# Fitting an antibody to an archaeal glutaredoxin domain

An arginine, flanked by a glutamate and a phenylalanine, sat on a helix of the target, a glutaredoxin domain-containing protein from unclassified Candidatus Bathyarchaeota. The binder was an antibody Fv. All structures and outcomes described here came from computational prediction, and none from experiment.

Target sequence: MFILTLYEVGLALKAIVYTTPTCPNCKVLERFLNELGVEYEEKNMLDLDVQTELIMMDVFTTSAPILRVGDKFLTIKELFNGGKLNVRLIKDVLGVEGSG

Starting binder: VH: QVQLVESGGGVVRPGRSLRLSCAASGFTFSRKAMNWVRQAPGKGLEWVAYIRHNGSKKYYRDSVKGRFTISRDDSKNTLYLQMNSLRTEDTAVYYCARRPDSEDEEYDLEYEKLVWGLGTTVTVSS VL: DIVMTQSPLSLSVTPGEPASISCRSSQSLLIMGEVNYLDWYLQKPGHSPQLLIYLASYRASGVPDRFSGSGSGTEYTLKISRVEAEDVGVYYCMQDLDTLLTFGQGTKLEIK

A model of the two together, with the target as the first chain:
Amino acid sequence: MFILTLYEVGLALKAIVYTTPTCPNCKVLERFLNELGVEYEEKNMLDLDVQTELIMMDVFTTSAPILRVGDKFLTIKELFNGGKLNVRLIKDVLGVEGSG
Amino acid sequence: QVQLVESGGGVVRPGRSLRLSCAASGFTFSRKAMNWVRQAPGKGLEWVAYIRHNGSKKYYRDSVKGRFTISRDDSKNTLYLQMNSLRTEDTAVYYCARRPDSEDEEYDLEYEKLVWGLGTTVTVSS
Amino acid sequence: DIVMTQSPLSLSVTPGEPASISCRSSQSLLIMGEVNYLDWYLQKPGHSPQLLIYLASYRASGVPDRFSGSGSGTEYTLKISRVEAEDVGVYYCMQDLDTLLTFGQGTKLEIK
């Protein structure tokens, strides 16, 4: 029963991944989100409406990927530590319990 | 030690069905994504299907979509592949495989190998 | 899908001589300029595939140091400095970047 409560809270947060075509870093993030079972919407940063959305939210980076969870944005500098995903930070932002 | 053992292969005529099983041990099966990979006689390795942990997402190669169904029973540590409407080009050794897990927080442990089963042979012939 | 292309598709090598196998990916496998998501496998006759090299250049546990991997981005190479009889089999490159695995066609290595 307790786990359903945590799951319901996690489902209330909408995840969006901002990508570009042919983006290896995006594939790493998306693979990880798929492994976690996280639902997300993908938005193409080349679309003018998407660029406008990011600017209006004071997100000025041009580098994909960007992960949005609610009002929080993680850019490439936060998402990666060297060549590896910052797995702990991403799980914390998503509200997902670590499972090994 | 990690172990994957496939079963359920056999010789069948085109249009028939088979169900493959993969028994897993030596790791927490319920927390790992699983795959089926096949190898036709004298040919290379070919990915067939993927299932996420908990079974919430499934992917298939185009040539098997609508005919094959991947599933899992985490209480039995078992992966399944239901193969319907079999064709002669489905003739292959079928392996189950556990993908390397990028979720480990220790740097060196993030690079677990892709772990392969022993394979089970499916022959589709008239 | 990320397409993996190997060359050559077969090799016939005199024992003790070197061998080299190339693998090309249709998309870059390089992450953050640092890590290449490319693995090499050997399938010996009658066996399932076994990992040789992971992340382009790291040898798996128990793999002899005569095996080495190199390359970055879209082009990768597996080298065997001195081929031995036990090295016979089919070598595959595999991308480990996308959720969906894809493999090279395989390179069959035989002893002359």

Binder residues carry H: or L: for the heavy or light chain, and target residues have no prefix. Numbering is sequential along each chain. Each variant was made from, and compared with, the best design so far, called the template.

## The CDR-H3 and CDR-L1 loops

The first variant paired H:Tyr111→Ile with L:Leu30→His and was inferior by the score. Neither it nor the starting binder could be placed reliably on the target, so contacts offered no explanation.

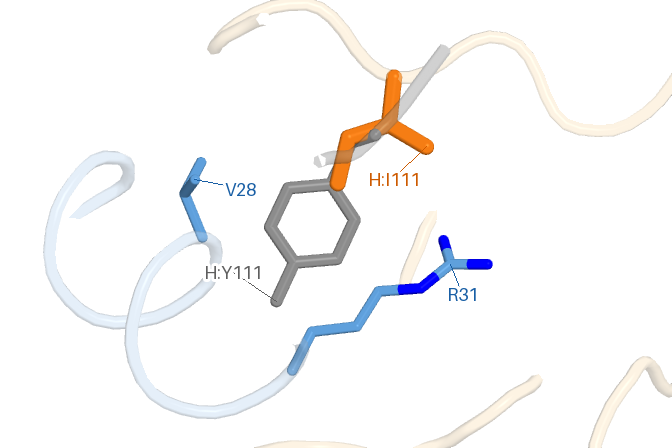
H:Tyr111→Ile near target Val28 and Arg31, with the old binder overlaid on the new pose; old side chains are gray, new ones orange and target residues blue. Dashes in these pictures mark polar contacts in a single prediction; the text follows the consensus of the predictions, so the two can differ.

For H:Arg99→Asn with L:Met32→Ile, the predicted effect was negative. The binding geometry remained too uncertain to interpret, and the starting binder stayed the template.

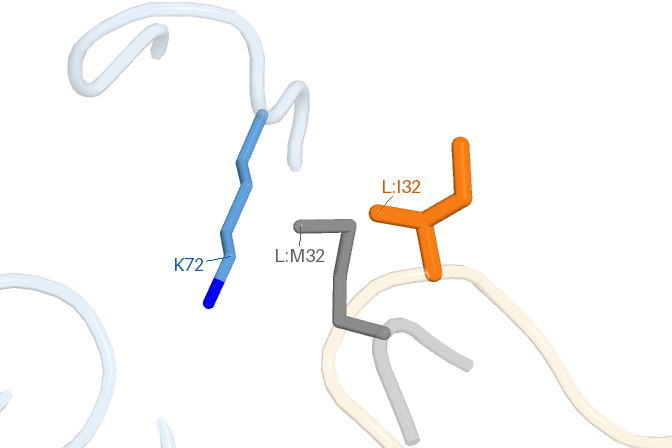
L:Met32→Ile near target Lys72, with the old binder overlaid on the new pose.

Together, H:Pro100→Ile, H:Glu103→Tyr and H:Glu110→Tyr were predicted to boost binding. A credible pose emerged, in which H:Tyr110 lay against Val87 and hydrogen-bonded to Arg88, while H:Ile100 and H:Tyr103 made no lasting contact. Tyrosine, with its ring and hydroxyl, suits such a mixed surface, although removing the proline may also have reshaped the loop. All three swaps entered the template.

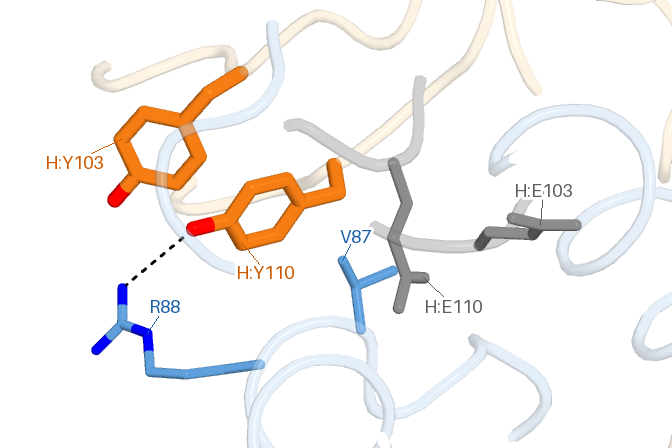
H:Glu103→Tyr and H:Glu110→Tyr with target Val87 and Arg88, the old binder overlaid on the new pose.

## Around the Arg31 helix

H:Glu112→Phe, made alone, was predicted to stabilize the complex. The glutamate had formed a salt bridge with target Arg31, whereas the ring nestled against Arg31, Phe32 and Glu35. Charged residues have nonpolar stems, and covering these along with Phe32 was probably worth more than the ion pair. Elsewhere, H:Arg31 reached Tyr7, H:Asp101 met Ser99 and H:Arg98 bonded to the Gly100 backbone, while H:Lys32 lost its hydrogen bond to the Glu35 backbone. The swap was kept.

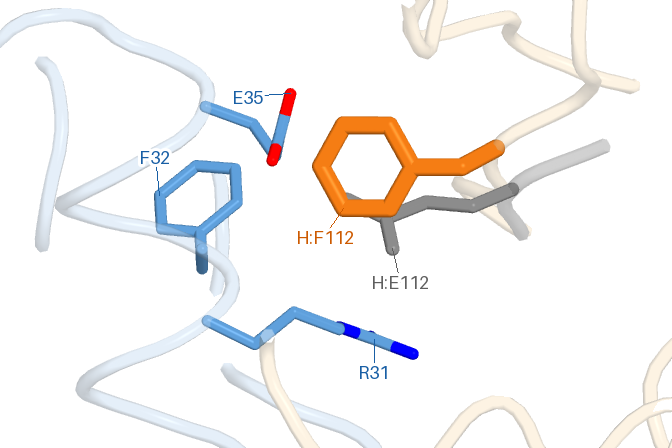
H:Glu112→Phe with target Arg31, Phe32 and Glu35.

L:Val35→Leu with L:Leu97→Glu was expected to reduce affinity. L:Leu35 touched Gly83 and Lys84 just as valine had. L:Glu97 kept the contact with Lys27 and added Pro24, but formed no salt bridge with the lysine. Although L:Met32 gained Asn25, L:Tyr37 came away from target Arg31 and H:Arg98 lost its bond to Gly100. Those losses may have outweighed the gains, and the template stood.

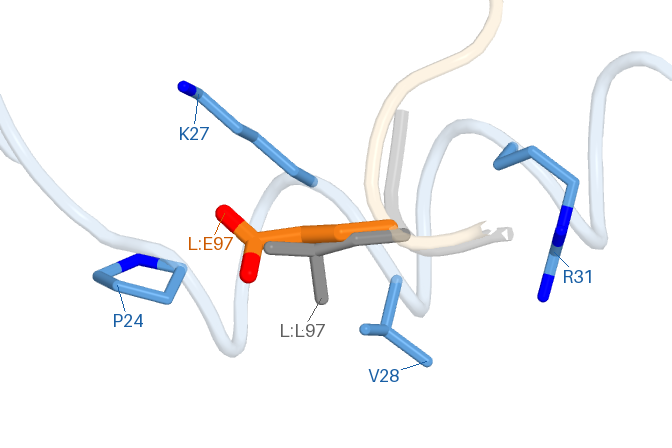
L:Leu97→Glu with target Pro24, Lys27, Val28 and Arg31.

The single swap L:Asp96→Tyr was predicted to diminish binding sharply. The aspartate had held target Arg31 through a salt bridge and a backbone hydrogen bond, and with tyrosine no dependable pose remained. The lost charge, the added bulk or both were the likely cause, so aspartate stayed. Two acidic partners of the same arginine had thus responded very differently to aromatic replacement.

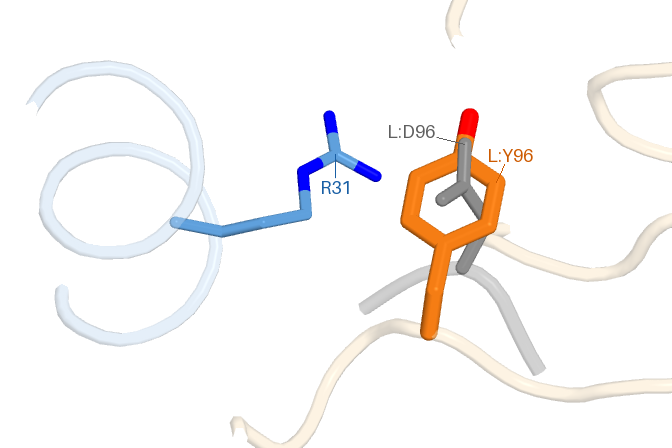
L:Asp96→Tyr with target Arg31.

## The target's loops and C-terminal region

H:Arg31→His left the score essentially unchanged. Packing against Tyr7 gave way to a hydrogen bond between the backbones of H:His31 and Gly37, and H:His53 gained a bond to Glu39. The exchange appeared to be an even one and was not carried forward.

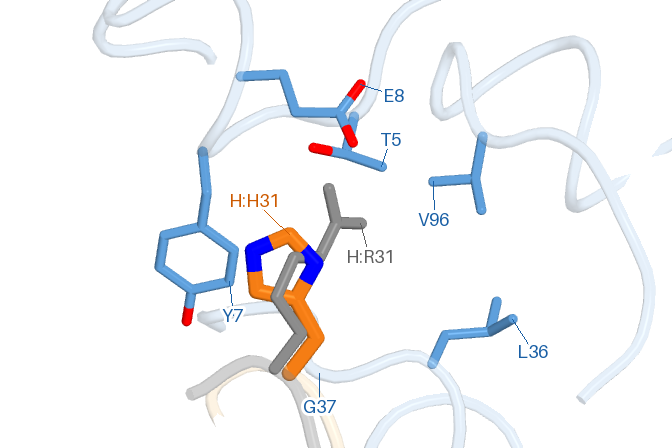
H:Arg31→His with target residues including Tyr7, Leu36 and Gly37.

The variant combining H:Asp101→Glu and L:Met32→Phe was superior by the score. The longer acid preserved the salt bridge with Lys91 but let go of Ser99 and Gly100. The phenylalanine retained methionine's contacts with Phe80 and Gly83 and extended to Asn25 and Ile76. In addition, H:Tyr110 gained a hydrogen bond to Arg88, and L:Asp98 paired with Lys27. Broader packing and better charge pairing may both have helped, but neither swap was tested alone. Both joined the template.

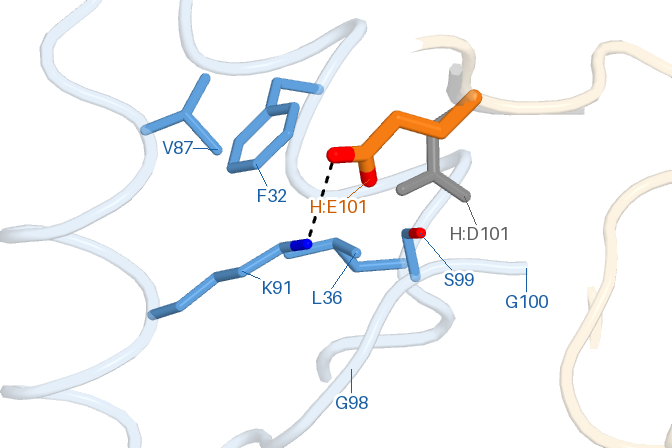
H:Asp101→Glu with target residues including Lys91, Ser99 and Gly100.

H:Arg52→Glu with H:Glu101→Ser had a strongly negative predicted effect. In the template these residues had hydrogen-bonded to Asn34 and formed a salt bridge with Lys91, respectively; the variant had no trustworthy pose and was dropped. Serine cannot supply the charge for that bridge, and a new glutamate may have been unwelcome near the target's acidic Glu35 and Glu39.

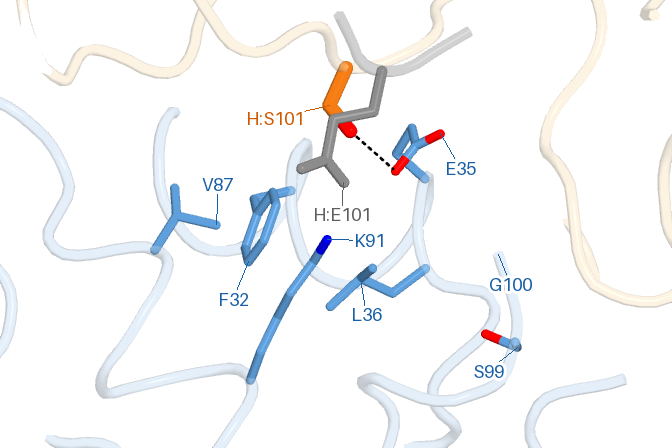
H:Glu101→Ser with target residues including Leu36, Val87 and Lys91.

H:Tyr103→Asp and L:Gly33→Asn were jointly predicted to destabilize the complex. By this stage H:Tyr103 hydrogen-bonded to Arg88, but the shorter aspartate found no stable partner despite its complementary charge. H:Asp108 and H:Tyr110 also lost hold of Arg88, and new contacts with Phe32, Glu39 and Lys84 apparently did not compensate. Neither L:Gly33 nor L:Asn33 engaged the target consistently. The template was retained.

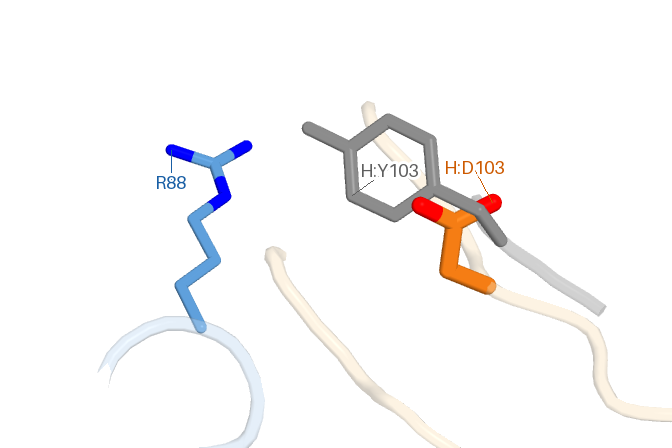
H:Tyr103→Asp with target Arg88.

For H:Arg98→Glu, the predicted effect was about neutral. The hydrogen bond to the Gly100 backbone disappeared, while H:Lys32 gained a salt bridge with Glu35. Either the bond to the target's tail mattered little or the new bridge offset its loss. The template kept its arginine.

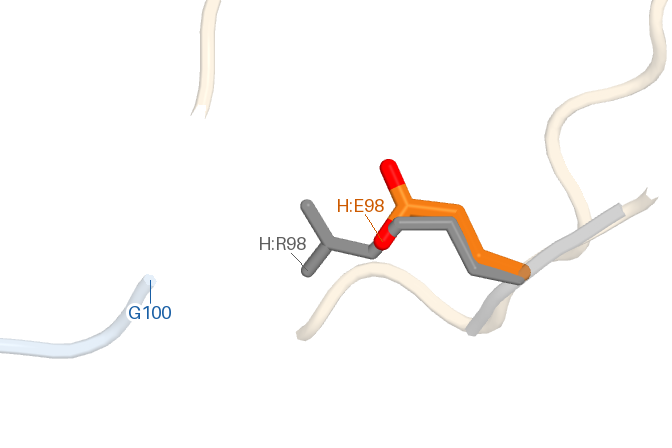
H:Arg98→Glu with target Gly100.

A variant carrying H:Arg98→Tyr, H:Asp108→Tyr and L:Glu34→Thr was far inferior by the score. Neither tyrosine settled on the target, so the Gly100 bond and the Arg88 salt bridge were gone. L:Thr34 hydrogen-bonded to the backbone of Gly82, which the glutamate had rested against. Meanwhile H:Tyr103 lost its bond to Arg88, L:Tyr37 its packing with target Arg31, and L:Asp98 its bridge to Lys27. Since losing the Gly100 bond had been tolerated before, disruption around Arg88 was a likelier, though unproven, cause. None of the swaps was kept.

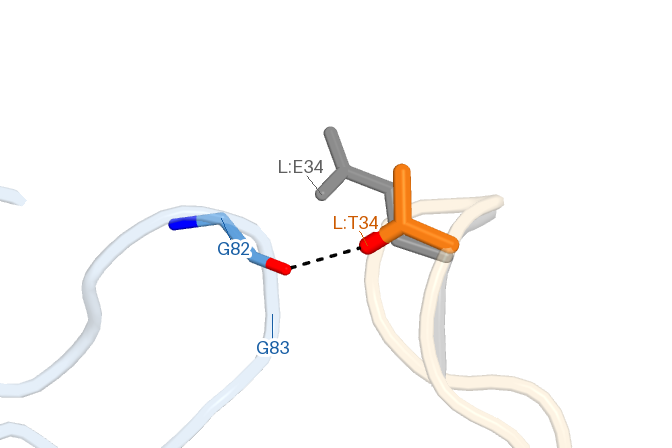
L:Glu34→Thr with target Gly82 and Gly83.

## The Glu35 and Phe80 surfaces

H:Ala33→His, H:Asp108→Glu and H:Phe112→His together were expected to reduce affinity greatly. The alanine had only grazed Asn34 and Glu35, the aspartate had paired with Arg88, and the phenylalanine had covered target Arg31, Phe32 and Glu35. The variant could not be positioned with confidence and was discarded. Crowding by H:His33, the longer reach of H:Glu108 and the more polar ring of H:His112 were all plausible causes.

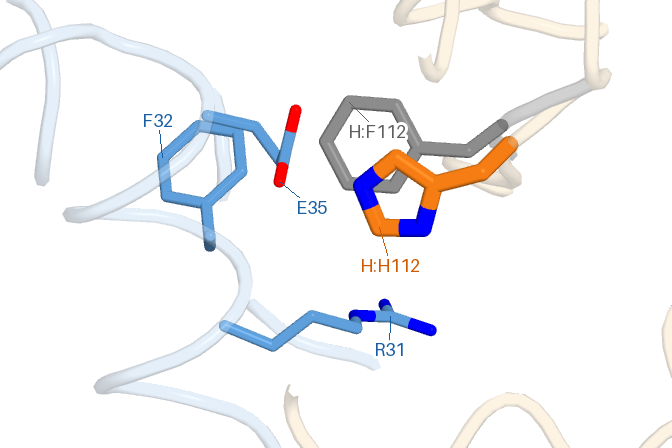
H:Phe112→His with target Arg31, Phe32 and Glu35.

H:Ala33→Pro with the reversion L:Phe32→Met was expected to enhance affinity. Proline sat against Asn34 and Glu35, which alanine had scarcely reached. Methionine gave up Asn25 but held Ile76, Phe80 and Gly83, and H:Arg52 lost its hydrogen bond to Asn34. The compact proline ring may have filled a small gap, though its share could not be separated from the reversion's. This variant became the template.

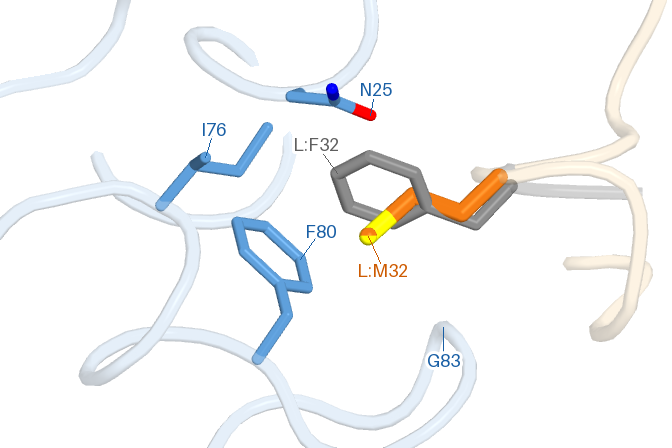
L:Phe32→Met with target Asn25, Ile76, Phe80 and Gly83.

The combination of H:His53→Phe, H:Arg99→Gln and L:Ile31→Leu was predicted to destabilize the complex severely. H:Phe53 touched Asn34, Gly37, Val38 and Glu39 but could not reproduce histidine's hydrogen bonds to Glu39 and the Gly37 backbone. H:Gln99 replaced a close approach of like charges with a hydrogen bond to target Arg31, yet forfeited the arginine's packing and its salt bridge with Glu35. L:Leu31 lost Gly83 while keeping Pro24, Asn25, Val28 and Phe80. Elsewhere, H:Arg31 bonded to Gly37, and H:Arg52 replaced L:Thr99 as a partner of Asn34. The lost polar links to Glu35 and Glu39 may have been costly, and the template stood.

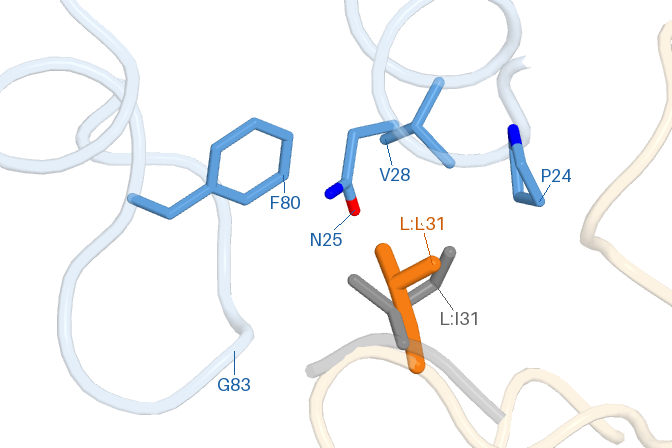
L:Ile31→Leu with target Pro24, Asn25, Val28, Phe80 and Gly83.

## The whole interface

The best design overall carried H:Ala33→Pro, H:Pro100→Ile, H:Asp101→Glu, H:Glu103→Tyr, H:Glu110→Tyr and H:Glu112→Phe, with the light chain back at its starting sequence. It was far superior to the start by the score, and its interface was modelled with confidence.

Final binder: VH: QVQLVESGGGVVRPGRSLRLSCAASGFTFSRKPMNWVRQAPGKGLEWVAYIRHNGSKKYYRDSVKGRFTISRDDSKNTLYLQMNSLRTEDTAVYYCARRIESYDEEYDLYYFKLVWGLGTTVTVSS VL: DIVMTQSPLSLSVTPGEPASISCRSSQSLLIMGEVNYLDWYLQKPGHSPQLLIYLASYRASGVPDRFSGSGSGTEYTLKISRVEAEDVGVYYCMQDLDTLLTFGQGTKLEIK

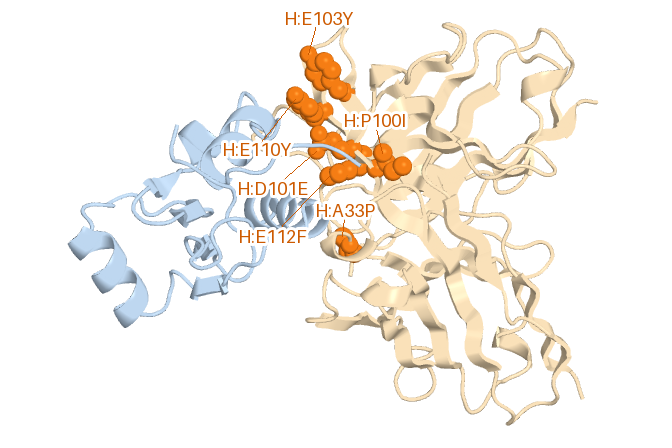
The final complex, with the target pale blue, the binder pale orange and side chains that differ from the start as orange spheres.

Around target Arg31, the predictions favored a small acid at L:Asp96 and a nonpolar ring at H:Phe112, both supported by single swaps. The other preferences rested on combined swaps and modelled contacts. Arg88 was best served by H:Asp108 and the tyrosines H:Tyr103 and H:Tyr110, and Lys91 by an acid such as H:Glu101. The acidic stretch from Glu35 to Glu39 suited compact H:Pro33, positive H:Arg99 and hydrogen-bonding H:His53. Hydrophobic L:Ile31, L:Met32 and L:Leu97 covered the surface around Val28 and Phe80.

The predictions disfavored tyrosine in place of L:Asp96, along with variants that stripped partners from Arg88, Lys91 or Glu35, or traded polar bonds at Glu39 for packing alone. They also gave no support to adding an acid merely because a lysine or arginine lay nearby.